# Minibinder design against bacterial NusG

Target, the transcription termination/antitermination protein NusG: MAKNWYAITTYSGYETQVKAALEERIKSEKMEDFFGQILIPREKEDESEKGKKKGSRKSFFPGYLFIEMELTEKTWHLVRHTPRVTNFVGGQNPTPVPEKQISSILNQMEEGGFKPKPKVVFEEGDCVRVIEGPFANFTGTVEEVKAERQKLKVLVSIFGRATPVELDYNQVEKTG

Starting binder, a 72-residue helical minibinder: SLEELIERDLRMFARNMRDYVRRLRAAGYSRAERRRRLRAMADEAFRVMAYNAESPRDRRRVKRIIREALAQ

Modelled complex:
Amino acid sequence: MAKNWYAITTYSGYETQVKAALEERIKSEKMEDFFGQILIPREKEDESEKGKKKGSRKSFFPGYLFIEMELTEKTWHLVRHTPRVTNFVGGQNPTPVPEKQISSILNQMEEGGFKPKPKVVFEEGDCVRVIEGPFANFTGTVEEVKAERQKLKVLVSIFGRATPVELDYNQVEKTG
Amino acid sequence: SLEELIERDLRMFARNMRDYVRRLRAAGYSRAERRRRLRAMADEAFRVMAYNAESPRDRRRVKRIIREALAQ
Repeated sequence: MAKNWYAITTYSGYETQVKAALEERIKSEKMEDFFGQILIPREKEDESEKGKKKGSRKSFFPGYLFIEMELTEKTWHLVRHTPRVTNFVGGQNPTPVPEKQISSILNQMEEGGFKPKPKVVFEEGDCVRVIEGPFANFTGTVEEVKAERQKLKVLVSIFGRATPVELDYNQVEKTG
Repeated sequence: SLEELIERDLRMFARNMRDYVRRLRAAGYSRAERRRRLRAMADEAFRVMAYNAESPRDRRRVKRIIREALAQ
């Protein structure tokens, strides 16, 4: 029997615990042959971010897990009754997630994997380009760094005039 | 020239507004929800753009760009 990918919902924030619980139950009930990978669709955490606030980890799909499994009454029951699992997407008749969607998610996890650079340090006088919002592609210079809130006061060139705009670190990129 | 900078900036602003509307549509928001979200973003953008527009003509162009986005 071929395994397929299925989506389940969990209590948000418990995805890691649910994965661990599933793995334990699969082993204890000796159902390893019916299961494959279990994926939590979230950004890869980088080693330099140890001690980061808990809220810094972001899931692409909060409260979701993807499970490679052969769907039977017994495997469905094992998964459904694992603590903090809410349900299969599709309930009692889950529809397999298409392989292309799983591949896309895996690519995002590895690219999210988007080598997130270590936090970019901005300094006063840095030249930047706005990358998000109504002023995307406008350029400016950093006037003030509010590092504790990860905000910048940027003098953006608008109609040829330097105009102070408050932006988040994630709304700009250094140029030059 | 200053006129060329103003034209470039207005083109970029118009594009950014259209792109935002397109993202809201792709996210499945209703017209009413799109207008509310766009209005919140546009009020701040208008203050910044219009403040730097020294001529009434250029201020009207900024306002027109916002109105066209809100109509979508």

The starting binder uses mainly its first two helices to cover two neighboring stretches of the target, Pro134 to Phe138 and Ile158 to Thr163. The site is largely nonpolar, with target Phe159 surrounded by several binder side chains. All structures and binding outcomes here are computed predictions, with no affinity measurements behind them.

Trial 1. Met49Lys replaces a helix 2 residue that rests against target Phe135 and Phe159. Binding to the target is examined for this variant, and the predicted result is a large loss relative to the running best, here the starting design. No reliable pose emerges. Lysine has about the reach of methionine, but burying its charge between two aromatic rings is probably too costly.

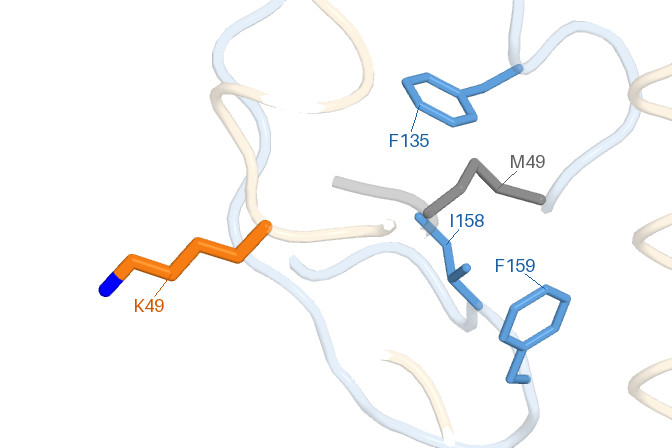
Met49Lys overlaid on the earlier pose near target Phe135, Ile158 and Phe159, with the old side chain gray, the new one orange and target residues blue. In every panel, a dashed line is a polar contact in that particular model; the discussion ignores those that don't recur across predictions.

Trial 2. Leu10Arg/Met49Ala/Asn52Phe/Ala53Ser changes four residues that touch target Phe159, with Asn52 also hydrogen-bonding to target Thr163. Predicted affinity falls far below the running best. The complex has no dependable placement. Adding a charge and a hydroxyl while shortening Met49 plausibly spoils the nonpolar pocket around Phe159, though no single swap can be blamed.

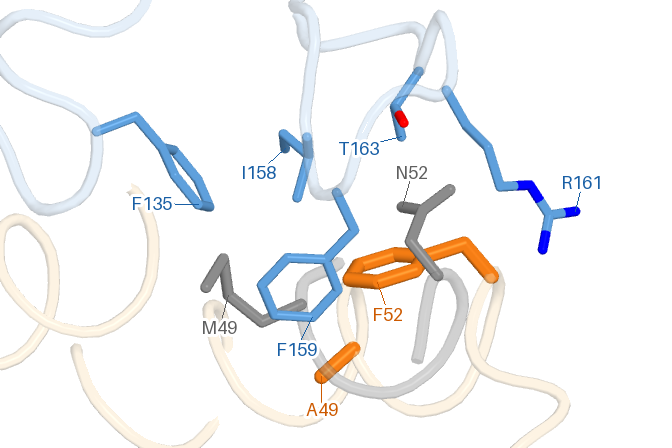
Asn52Phe and Met49Ala overlaid on the earlier pose near target Phe135, Ile158, Phe159 and Thr163.

Trial 3. Leu2Trp/Ile6Tyr alters the start of helix 1, where Leu2 grazes target Phe159 and Gly160, and Ile6 sits against Phe159. The binder with these swaps is predicted to underperform the running best. Both new rings reach Phe159, while binder Asn52 stops packing on target Thr163. These contacts do not clearly explain the loss.

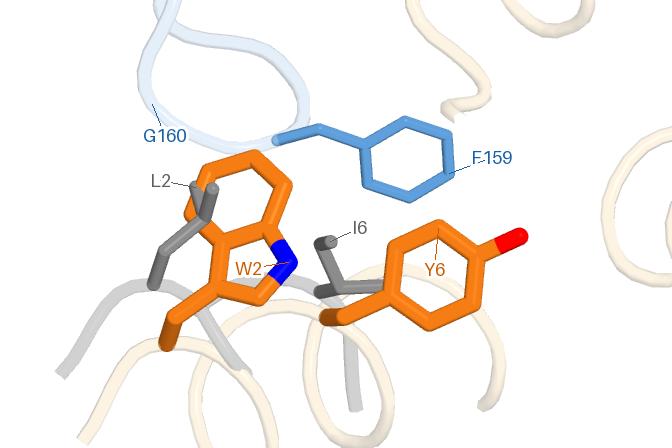
Leu2Trp and Ile6Tyr beside target Phe159 and Gly160.

Trial 4. Asn16Asp/Val48Phe replaces a helix 1 amide that hydrogen-bonds to the backbone of target Pro134 and Ala136, and a helix 2 valine touching target Phe135. Following the swaps, the modelled complex shows severely impaired binding. Its geometry is uncertain. Aspartate cannot donate hydrogen bonds as asparagine does, and phenylalanine may crowd Phe135; either could be responsible.

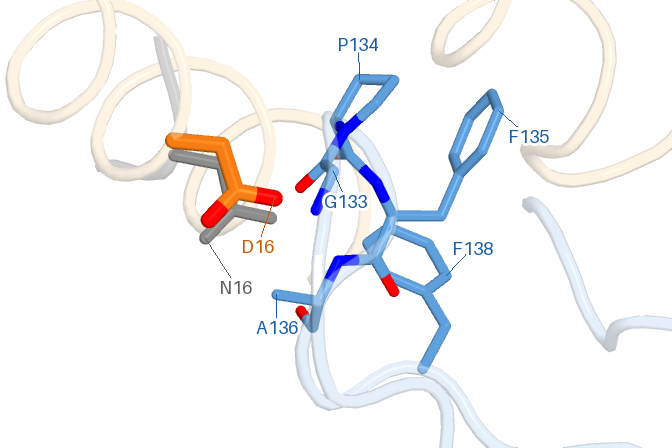
Asn16Asp overlaid on the earlier pose near target Pro134, Phe135 and Ala136.

Trial 5. In Leu2Val/Asp9Gly/Asn52Phe/Glu54Ile, the old Leu2 is peripheral, Asp9 hydrogen-bonds to the backbone of target Phe159, Asn52 bonds to target Thr163, and Glu54 forms a salt bridge with target Arg161. The predicted result is a large loss against the running best. No convincing pose is found. Three polar links become impossible at once, and glycine may also loosen helix 1.

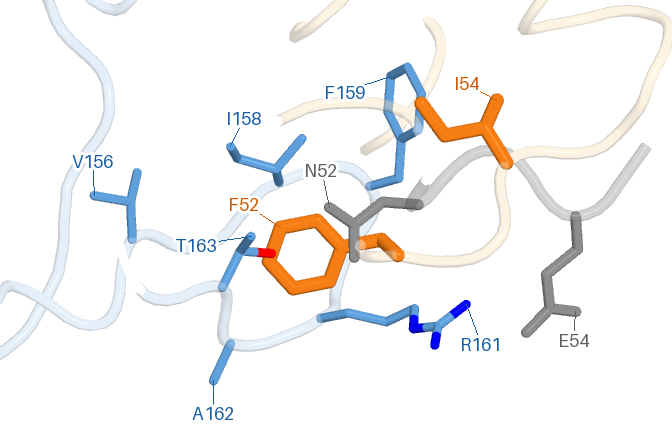
Asn52Phe and Glu54Ile overlaid on the earlier pose near target Ile158, Phe159, Arg161 and Thr163.

Trial 6. Asn16Val changes only the residue bonded to the backbone of target Pro134 and Ala136. Computed affinity decreases relative to the running best. Valine still touches both residues but makes no hydrogen bonds. The binder shifts, and its Phe13 and Asn52 lose their packing on target Pro134 and Thr163, respectively. This suggests that the amide holds the binder in register in a way that packing alone cannot.

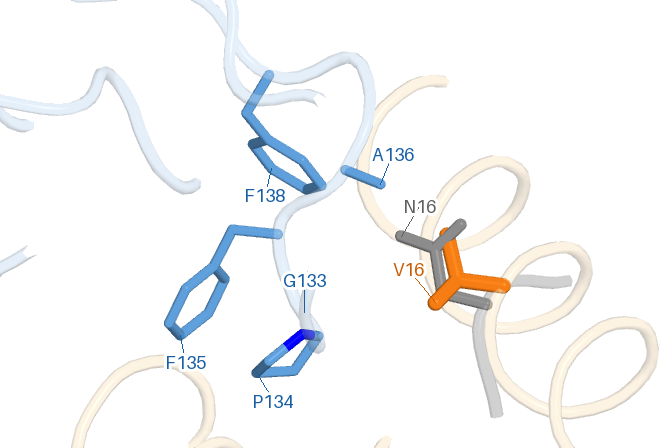
Asn16Val beside target Pro134, Phe135 and Ala136.

Trial 7. Ala45Pro replaces a small helix 2 residue lying against target Pro134. The variant is predicted to outbind the running best and takes its place. Pro45 touches both target Pro134 and Phe135. Binder Met17 also reaches Pro134, and Asn52 gains a hydrogen bond to the backbone of target Ile158 while losing its packing on Thr163. Proline usually disrupts helices, but here its compact ring, perhaps with a small bend, seems to improve the fit.

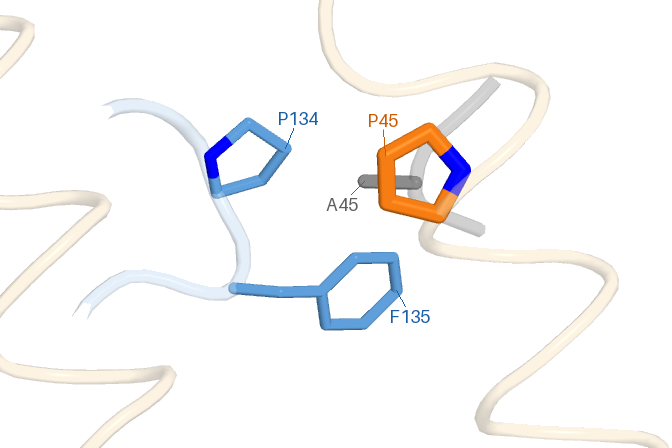
Ala45Pro beside target Pro134 and Phe135.

Trial 8. Ala50Leu/Ala53Leu enlarges a helix 2 residue with no regular target contact and a loop residue touching target Phe159. The complex shows improved predicted binding, and both swaps carry forward. Leu53 stays on Phe159, while Leu50 remains off the interface. The binder repositions: its Ala42 and Phe46 meet target Phe135 as Val48 leaves it, and its Phe13 and Pro45 leave target Pro134, with Pro45 reaching target Val165. Fuller coverage of Phe159 is a plausible cause, but Leu50 could contribute indirectly.

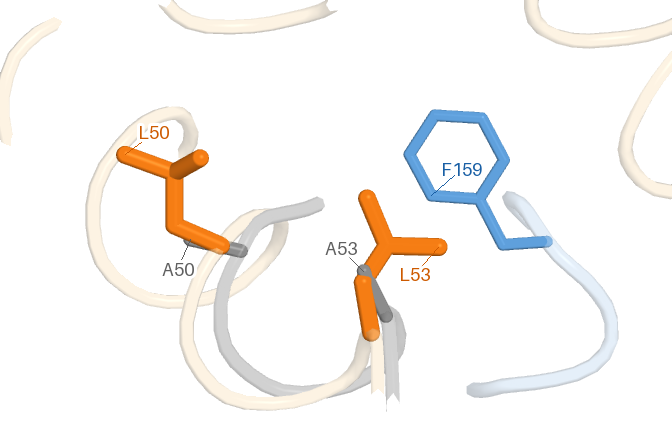
Ala53Leu and Ala50Leu with target Phe159, the old binder overlaid on the new pose.

Trial 9. Leu5Ile/Met41Phe/Val48Ile/Asn52Leu changes four contact residues. On the target, Leu5 brushes Phe159 and Gly160, Met41 touches Pro134, Val48 now lies on Thr163 and Pro164, and Asn52 rests on Arg161. The computed result is a gain over the running best, and all four swaps are kept. Ile5 settles on target Phe159, Phe41 covers Gly133 and Pro134, Ile48 spans Phe135 and Thr163, and Leu52 meets Ile158, Phe159 and Arg161. The pose moves again, bringing binder Ala27 against target Glu24 and Arg25, and binder Tyr29 against target Ser28. Better nonpolar fit and the wider footprint probably both help.

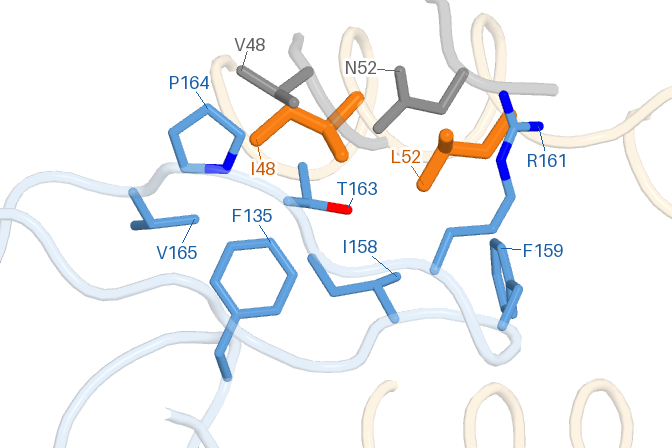
Asn52Leu and Val48Ile near target Phe135, Ile158, Phe159, Arg161 and Thr163.

Trial 10. Phe41Asn/Leu53Glu replaces the ring over target Gly133 and Pro134 and the leucine on target Phe159. Expected affinity drops steeply relative to the running best. The binder cannot be placed with confidence. Both swaps put polar groups against nonpolar surface, likely giving up bound water for little in return.

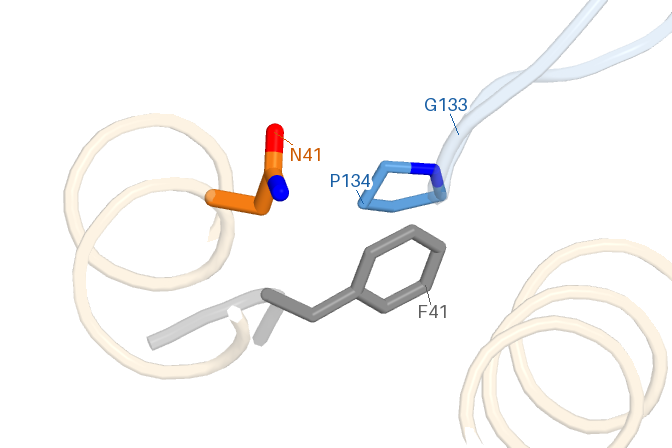
Phe41Asn overlaid on the earlier pose near target Gly133 and Pro134.

Trial 11. In Ile5Val/Phe13Tyr/Phe41Ala/Met49Val, the old Ile5 and Met49 contact target Phe159, Phe13 skims target Pro134 and Phe138, and Phe41 covers target Gly133 and Pro134. This binder is predicted to fall well short of the running best. Val5 and Val49 still touch Phe159, Val49 adds Phe135, and Tyr13 reaches Pro134, but Ala41 hardly meets the target. Three shortened side chains probably bury less surface, even though new contacts appear.

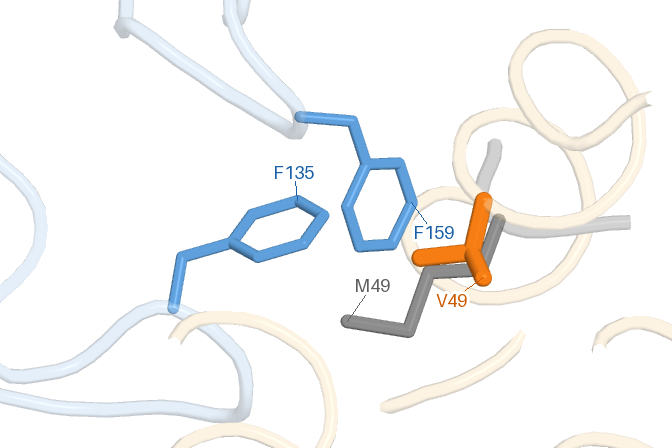
Met49Val beside target Phe135 and Phe159.

Trial 12. Glu4Ala removes a charge from a helix 1 position with no lasting target contact. Modelled binding is essentially unchanged, and the running best keeps Glu4. Alanine makes no steady contact either, consistent with a position outside the interface.

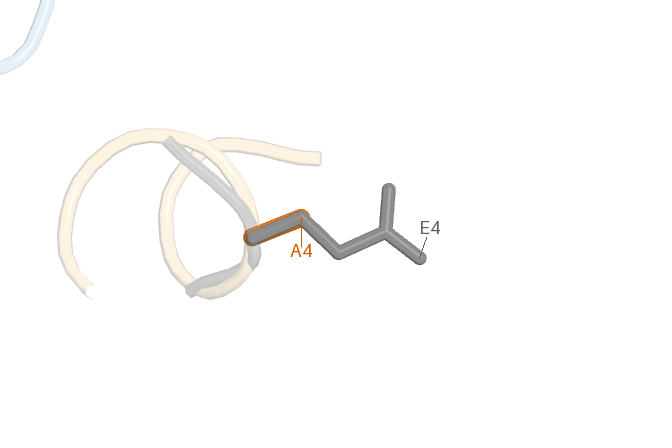
Glu4Ala, with no target residue close enough to be drawn.

Trial 13. Gly28Ile/Tyr29Lys/Pro45Met/Ile48Leu alters the binder's first loop and helix 2. Gly28 lies near target Arg25 and Pro83, while Tyr29 rests on target Arg25, Ser28 and Glu29, hydrogen-bonding to the last. Pro45 and Ile48 share target Phe135. The predicted result is a large loss against the running best. Neither new loop residue holds a target contact, and binder Ala27 also disengages. Met45 keeps the proline's partners, but Leu48 loses target Thr163. Release of the target's helix is a likely contributor.

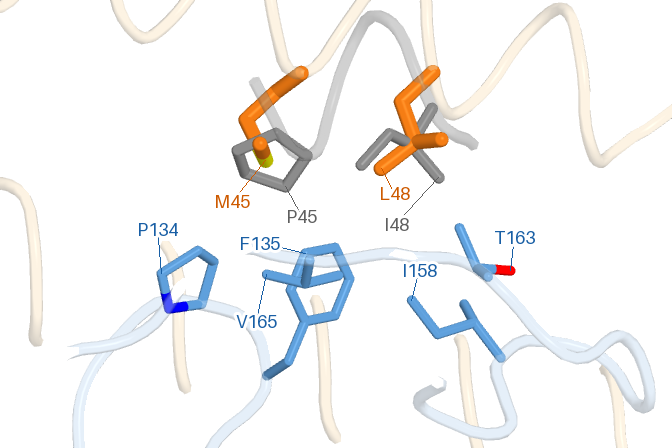
Ile48Leu and Pro45Met near target Pro134, Phe135 and Thr163.

Trial 14. Asn16Tyr/Tyr29Ala/Pro45Ile/Ile48Leu replaces the amide bonded to target Pro134 and Ala136, the ring on the target's helix, and two residues against target Phe135. Predicted affinity is far lower than for the running best. No trustworthy pose results. Tyrosine probably cannot reproduce the short amide's bonds, and alanine cannot replace the ring at 29, but the effects are inseparable.

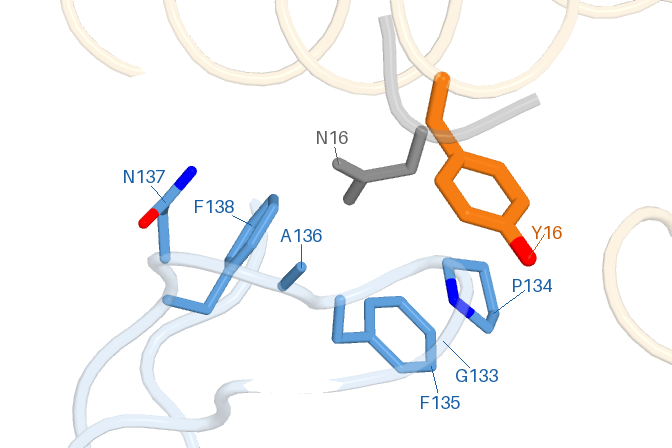
Asn16Tyr overlaid on the earlier pose near target Pro134, Ala136 and Asn137.

Trial 15. In Tyr20Ala/Phe41Trp/Glu44Gln/Met49Ile, the old Tyr20 grazes target Glu24 and Ser28, Phe41 covers target Gly133 and Pro134, Glu44 brushes target Val165, and Met49 touches target Phe159. The variant is predicted to underperform the running best by a wide margin. Trp41 keeps the same partners and Ile49 adds target Phe135, while Ala20 and Gln44 make no steady contact. The pose shifts, and binder Ala27 and Tyr29 both leave target Arg25. The larger ring or the missing tyrosine may unseat this edge of the interface.

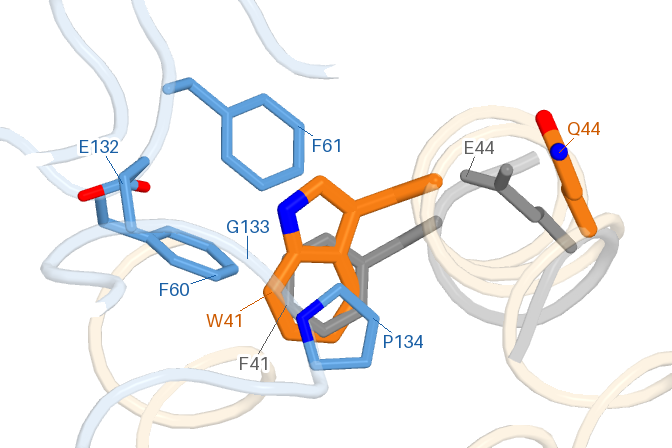
Phe41Trp and Glu44Gln near target Glu132, Gly133 and Pro134, the old binder overlaid on the new pose.

The best design overall comes from trial 9 and carries Leu5Ile/Met41Phe/Ala45Pro/Val48Ile/Ala50Leu/Asn52Leu/Ala53Leu. It is predicted to bind far better than the start, with a confidently modelled interface.

Final sequence: SLEEIIERDLRMFARNMRDYVRRLRAAGYSRAERRRRLRAFADEPFRIMLYLLESPRDRRRVKRIIREALAQ

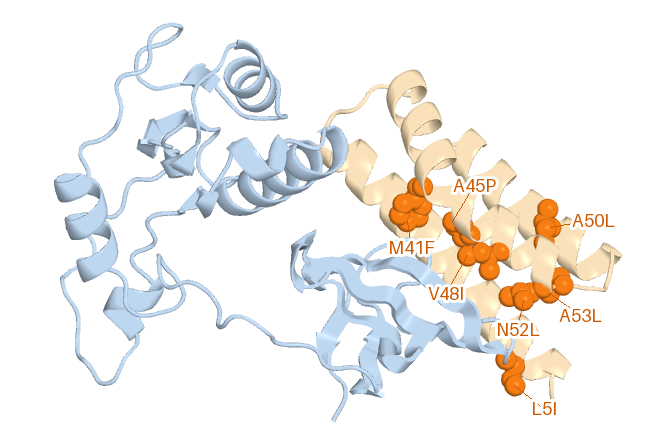
The final complex, with the target pale blue, the binder pale orange and side chains that differ from the start as orange spheres.

The predictions favor a nonpolar pocket around target Phe159, built from binder Ile5, Ile6, Leu10, Met49, Leu52 and Leu53. Over target Gly133 to Phe135, they favor a phenyl ring at binder position 41, proline at 45 and isoleucine at 48, although only the proline is tested alone.

The favored polar contacts are Asn16 and, on weaker evidence, Asp9, both bonding to target backbone. At the edge, the binder's Ala27 backbone and Tyr29 engage the target helix around Arg25, and binder Arg23 pairs with target Glu132.

The predictions argue against charge at position 49 and against losing the amide at 16. Combined swaps also caution against polar or smaller residues in the nonpolar core, aromatic rings at 2 and 6, and changes that detach the loop around Tyr29.